A phenylalanine on the target's N-terminal helix is the landmark of this site, with several nonpolar side chains of the starting binder gathered around its ring. The target is a PDC sensor domain-containing protein from Campylobacter, possibly just one domain of it, and the binder is a 70-residue minibinder. Structures and outcomes alike come from computer prediction, with nothing measured in an assay.

Target: MLIKEIQEFSDIRYKARAYLCYLFDRNIPNNLPGVNLSLVKDGFDKIAHEIEYFEAFYILDKNGVQIENNISLDSKKMIGKGDNRSNKAYYYRAVREKRCVLTDPYPSSLTNGLCVTASMPVYDDKDELKYIAYTTPLGFVIANLKTSINDSIASAMMILPINLT

Starting binder: GLSLEELLTEFFYRFYDFRRENGISDLGFYSEEERSKILAFIEKYAEEQVPPEDREIFVQFLADYIFDRD

Modelled complex:
């Protein structure tokens, strides 16, 4: 019977969004004076210490154009500067909803593994959009999320396979 | 049978190919025609991959997941 698994999966999706968006909100400055590219990059460095299974970190300008090559553990995948991503769900939904959002699972263009994208719009203190910051963790692929389904809320808040080993 | 995670993993690989084959965008906003095609795709997948007793709930789950943005 899939009913119980469906209930557990719905909780996992909600918790994954809450966890990733919590990491973004805590570490990437938003609605502050002086927000700049360096501060967003520093935020990613802090997030990378929390997520062992990230594929890459990306920064788009307000128009959806990738500002620098992505930040990836695989140097061969540190690409994309100048790419226009304004037609991607992780850009359009973040801009429309004006908050951190999580995409549906899809095949990564970098690895062909199923990934999700968490993305957050970054505003200055005048509520003007400056950047879209996002990451594509492979650890949020549905199959990799299963191991945390039966854990406490604290474990569910860390549902990426960030086992403290 | 397959677990939910196995069913959804295979589904989302096929769904990506399906959207590309049918010119359906990645934006998550679907026309009535696109929505009808997607629902038919979900139903066909469930008939092929999901045990009969679980098909209705699986189809409804995927439809809600894909079409519901709130």

That phenylalanine is the target's F9. Every edit is to the binder, and each mutant is built on and compared with the running best, initially the starting design.

## Mutant 1: positions 16 and 26

The edits are Y to H at position 16, in helix 1, and D to S at position 26, in the following loop. Y16 rests on the target's P107, while D26 grazes its K88 and A89.

Together they probably improve binding greatly, and this becomes the running best. H16 keeps the proline contact and S26 brushes the target's A89 and Y92. The pose shifts, bringing the binder's L27 onto the target's A89 and T103. That reseating may explain the gain, but neither edit can be credited alone.

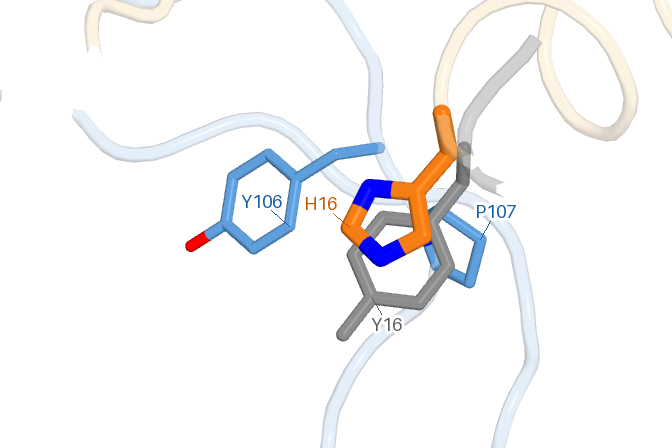
Y to H at position 16 near the target's Y106 and P107, with the old side chain gray, the new one orange and target residues blue. These views use one predicted model apiece and draw its polar contacts as dashes; the text follows the consensus of the predictions, so the two can differ.

## Mutant 2: positions 66 and 70

I to Y at position 66, in helix 3, comes with D to A at position 70, the C-terminus. I66 lightly touches the target's R13 and D104, and D70 its R17.

With these edits, predicted affinity slips, so the running best stands. Y66 lies against the target's D104 and A70 has no lasting contact. The pose moves again, and the binder's L27 leaves the target's A89 and T103, which may be the cost.

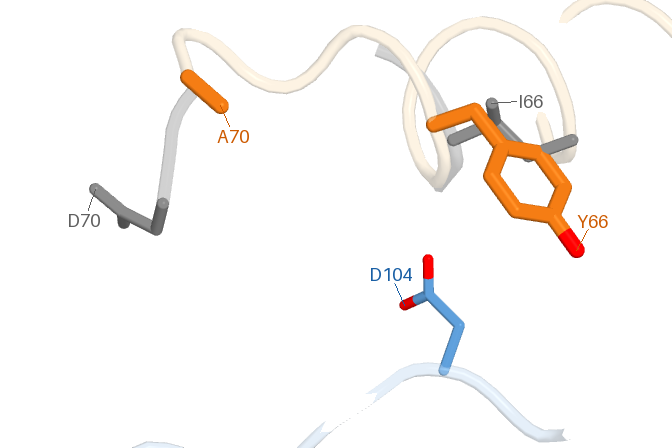
I to Y at position 66 and D to A at position 70, with the target's D104 and the old binder overlaid on the new pose.

## Mutant 3: positions 12 and 26

Next are F to L at position 12 and S to V at position 26. F12, in helix 1, covers the target's P105 and L114; S26 only skims its A89 and Y92.

Predicted call: sharply reduces binding. Both edits are dropped. No reliable pose emerges, so contacts cannot show whether the reshaped nonpolar side chain or the branched loop residue is responsible.

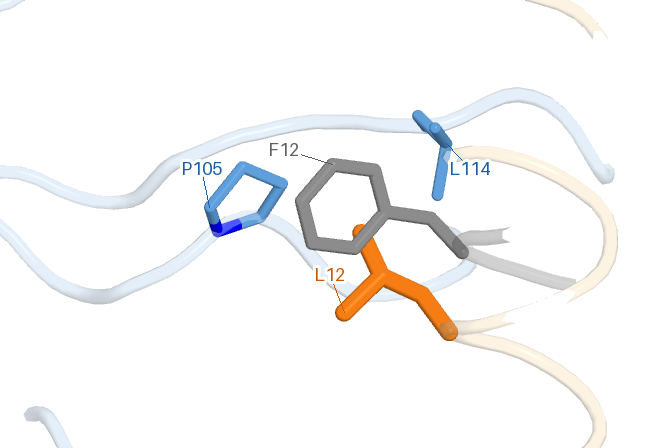
F to L at position 12, beside the target's P105 and L114.

## Mutant 4: positions 19 and 70

This mutant has R to K at position 19 and D to I at position 70. In the running best, R19 of helix 1 forms a salt bridge with the target's D104 and hydrogen bonds to its P105 backbone. D70 grazes the target's R17.

The pair probably impairs binding and is not kept. K19 holds no steady contact, and I70 merely brushes the target's S10 and R17. Lysine keeps the charge but lacks arginine's reach and broad hydrogen-bonding head, a plausible source of the loss.

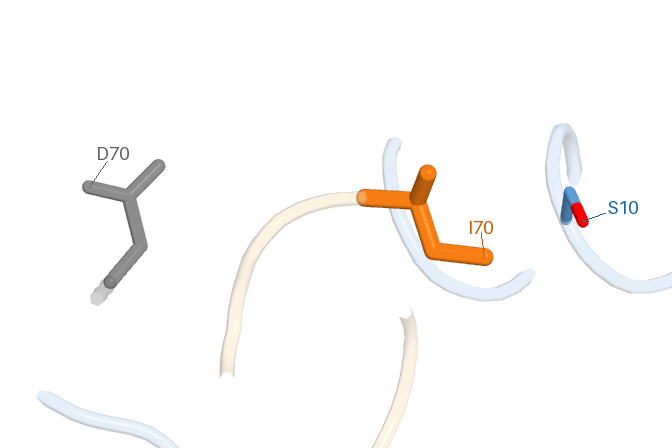
D to I at position 70 near the target's S10, with the old binder overlaid on the new pose.

## Mutant 5: positions 29 and 65

The edits are F to Y at position 29, in the loop, and Y to M at position 65, in helix 3. F29 lies on the target's R93 and E97. Y65 touches the target's I12 and P105 and makes a backbone hydrogen bond to its R13.

Here computed affinity climbs, giving a new running best. Y29 spreads across the target's Y92, R93, R96 and E97, hydrogen bonding to E97, while M65 settles on the target's F9. A hydroxyl-tipped ring suits a charged helix face and flexible methionine suits an aromatic neighbour, so either could contribute.

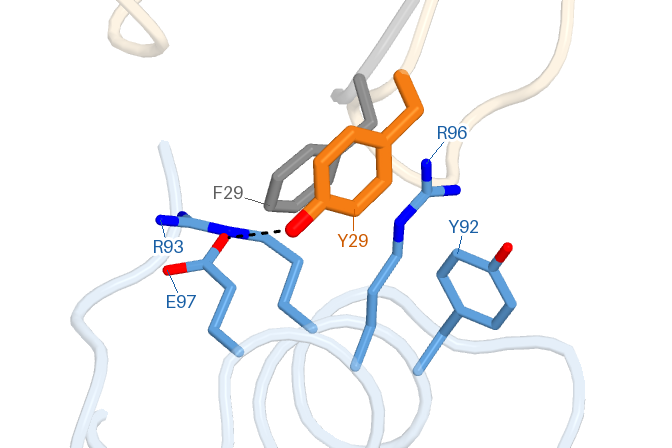
F to Y at position 29 with the target's Y92, R93, R96 and E97, the old binder overlaid on the new pose.

## Mutant 6: positions 26 and 27

S to D at position 26 restores the starting residue, alongside L to T at position 27. S26 barely reaches the target's N87 and A89; L27 leans on its N87, K88 and Y92.

Predicted call: enhances binding. This is now the running best. D26 forms a salt bridge with the target's K88 and a backbone-to-backbone hydrogen bond with its A89, while T27 stays on N87 and Y92. The starting aspartate made neither bond, so the smaller neighbour may be letting the loop sit closer.

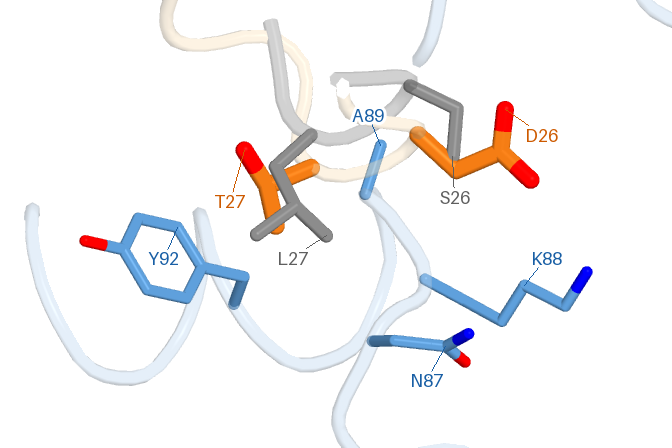
S to D at position 26 and L to T at position 27, against the target's N87, K88, A89 and Y92.

## Mutant 7: positions 20 and 57

R to E at position 20 is paired with I to V at position 57. R20, in helix 1, has no steady target contact. I57, in helix 3, meets the target's I3 and I6.

These edits probably make little difference to binding, and the running best stays. E20 is also out of contact, and V57 reaches the same isoleucines. A slightly shorter nonpolar side chain seems sufficient there.

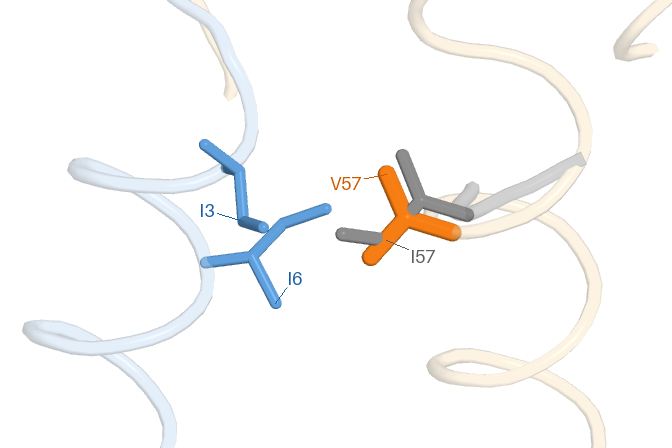
I to V at position 57, next to the target's I3 and I6.

## Mutant 8: positions 9 and 29

The edits are T to F at position 9, in helix 1, and Y to N at position 29. T9 touches the target's L114, and Y29 spans its helix from Y92 to E97.

Modelled affinity slips, and neither edit is retained. The binder's new phenylalanine still meets the target's L114. N29 touches and hydrogen bonds to the target's Y92 but gives up R93, R96 and E97. Asparagine is likely too short to replace the ring.

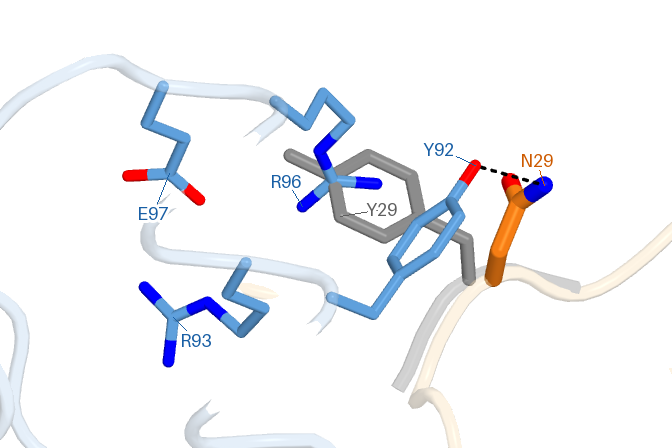
Y to N at position 29, with the target's Y92, R93, R96 and E97.

## Mutant 9: positions 4 and 7

Early in helix 1 come L to V at position 4 and L to S at position 7. L4 nestles against the target's E5, I6 and F9, with a backbone hydrogen bond to that glutamate. L7 contacts the target's L2.

Predicted call: greatly reduces binding, so the running best holds. V4 touches the target's L2 and E5 but loses I6, F9 and the hydrogen bond, and S7 falls out of contact. Shortening both leucines probably leaves this nonpolar helix face poorly covered.

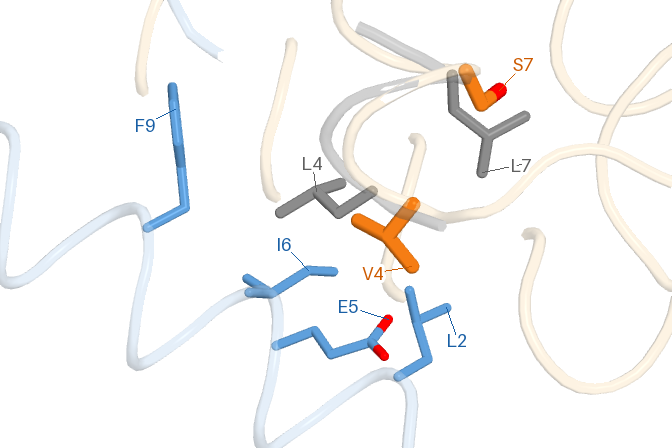
L to V at position 4 and L to S at position 7, facing the target's L2, E5, I6 and F9.

## Mutant 10: positions 8 and 12

This mutant carries L to F at position 8 and F to N at position 12. L8 sits on the target's F9, and F12 on its P105 and L114.

The combination probably impairs binding severely and is set aside. F8 reaches the target's F9 and P105, while N12 retains only L114, and the binder's L4 loses the target's F9. A polar amide on a nonpolar patch is one likely cost; crowding by the new ring may be another.

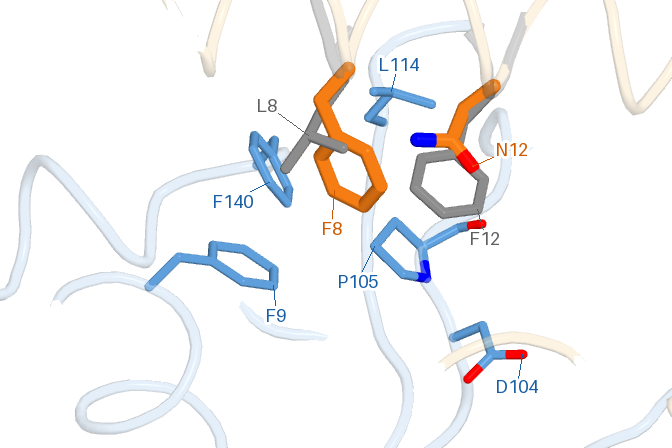
L to F at position 8 and F to N at position 12, among the target's F9, D104, P105, L114 and F140.

## Mutant 11: positions 27 and 70

T to N at position 27 comes with D to Q at position 70. T27 rests on the target's N87 and Y92, while D70 has only glancing contact with its R17, R93 and R99.

Predicted affinity is roughly preserved, and the running best is unchanged. N27 keeps the target's Y92 and forms a backbone-to-backbone hydrogen bond with its N87; Q70 has no stable partner. The loop seems to accept either small polar residue, and the terminal acid looks dispensable.

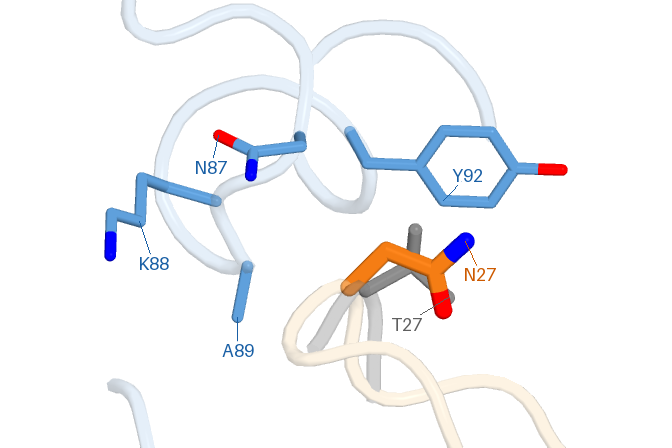
T to N at position 27, beside the target's N87, K88, A89 and Y92.

## Mutant 12: positions 45 and 69

The edits are Y to F at position 45, in helix 2, and R to K at position 69, in the tail. Y45 makes no steady target contact. R69 lies against the target's R93, positive charge beside positive charge.

Predicted call: does little to binding. The edits are not adopted. F45 stays clear of the target, while K69 remains on the target's R93 and adds a salt bridge to its D104. The contacts do not explain why that bridge brings no gain.

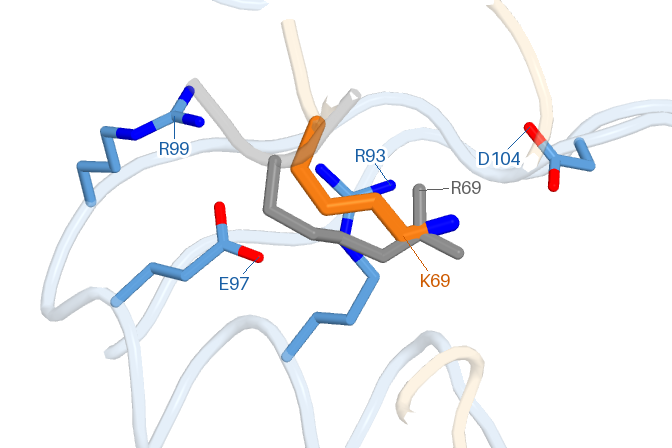
R to K at position 69, with the target's R93, E97, R99 and D104.

## Mutant 13: positions 12 and 61

F to G at position 12 joins F to H at position 61. F12 covers the target's P105 and L114, and F61, in helix 3, presses on its I6 and F9.

These edits probably impair binding heavily and are discarded. The complex has no dependable pose. Glycine removes a side chain and can loosen a helix, while histidine brings polarity to a nonpolar surface, so either could be at fault.

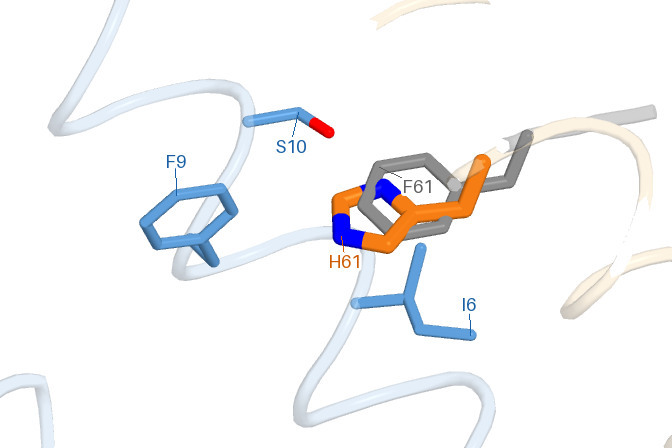
F to H at position 61, near the target's I6, F9 and S10.

## Mutant 14: positions 29 and 65

Now come Y to K at position 29 and M to D at position 65. Y29 lies along the target's Y92, R93, R96 and E97, and M65 touches its F9.

Computed affinity falls steeply, leaving the running best in place. No pose is trustworthy enough to read. Plausibly, lysine is repelled by the target's arginines, and aspartate is costly to bury against a phenyl ring.

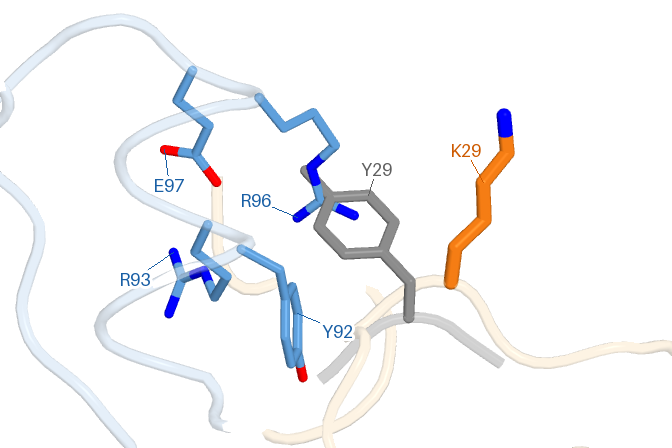
Y to K at position 29, with the target's Y92, R93, R96 and E97.

## Mutant 15: positions 27 and 54

The edits are T to F at position 27 and D to F at position 54, in helix 3. T27 contacts the target's N87 and Y92, and D54 its L2.

Predicted call: strongly reduces binding. Neither is kept. F27 adds the target's K88 and F54 adds its I3, but the binder's D26 loses its bonds to K88 and A89, and I57 leaves the target's I6. Bulk at position 27 may block the aspartate's approach, as leucine may have done, though F54 could share the blame.

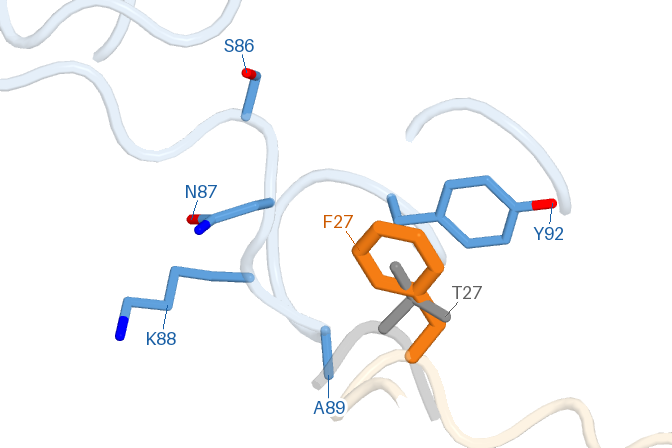
T to F at position 27, against the target's S86, N87, K88, A89 and Y92.

## Mutant 16: positions 4 and 8

L to Y at position 4 accompanies L to F at position 8. Both leucines touch the target's F9, and L4 also meets its E5 and I6.

The pair probably impairs binding, so the running best remains. Y4 lies on the target's L2 and E5, F8 only grazes its L2 and I6, and neither holds F9. Since valine at position 4 also came away from that ring, leucine's shape may matter more than size.

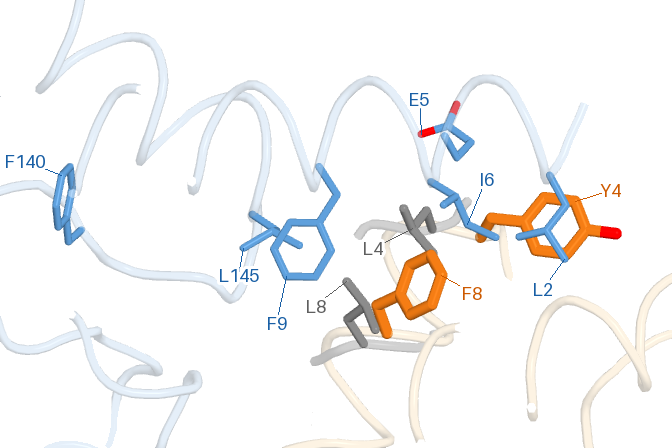
L to Y at position 4 and L to F at position 8, with the target's L2, E5, I6, F9, F140 and L145.

## Mutant 17: positions 12 and 57

F to V at position 12 is combined with I to V at position 57. F12 sits on the target's P105 and L114, and I57 on its I3 and I6.

Modelled affinity is about preserved, and the running best stays. V12 contacts the target's P105, Y106, P107 and L114, while V57 keeps both isoleucines. Position 12 apparently needs no ring, which suggests that mutant 3 suffered from valine at position 26 or from leucine's particular shape.

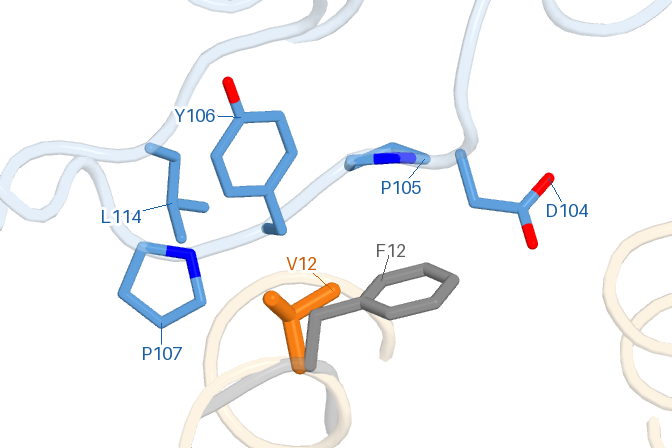
F to V at position 12, with the target's D104, P105, Y106, P107 and L114.

## What the target wants

The overall best is mutant 6, with a confidently modelled interface and predicted binding far better than at the start. It differs from the starting binder by H16, T27, Y29 and M65.

Final binder: GLSLEELLTEFFYRFHDFRRENGISDTGYYSEEERSKILAFIEKYAEEQVPPEDREIFVQFLADMIFDRD

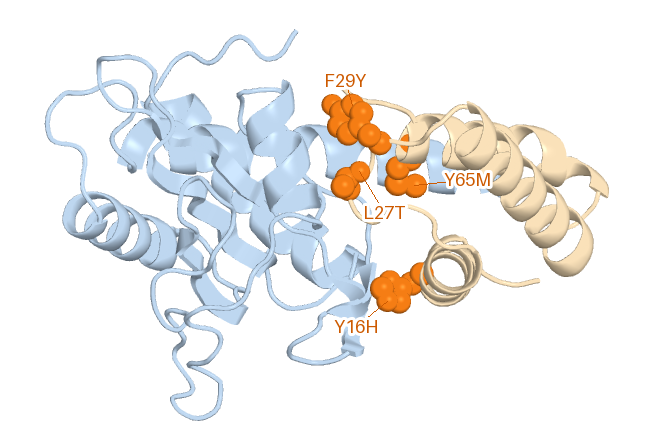
The final complex, target pale blue and binder pale orange, with side chains that differ from the start as orange spheres.

Because edits came in pairs, preferences at single positions are inferences. On the target's L2, I3, I6 and F9, the predictions favor nonpolar cover: binder leucines at 4, 7 and 8, isoleucine or valine at 57, phenylalanines at 58 and 61, and methionine at 65. Over the target's P105, P107 and L114, they favor phenylalanine or valine at binder position 12, alongside H16 and Y13, which hydrogen bonds to the target's backbone.

The target's stretch from N87 to E97 calls for more polar chemistry. Here the predictions favor binder D26 to pair with the target's K88, threonine or asparagine at 27, and tyrosine at 29 to lie along the helix and hydrogen bond to the target's E97. Binder positions 20, 45, 69 and 70 tolerate the changes in mutants 7, 11 and 12, while arginine looks the safer choice at 19.

The predictions argue against resizing the leucines of helix 1, putting glycine at 12, placing polar or charged groups on the nonpolar patches, crowding position 27, or giving up the ring at 29.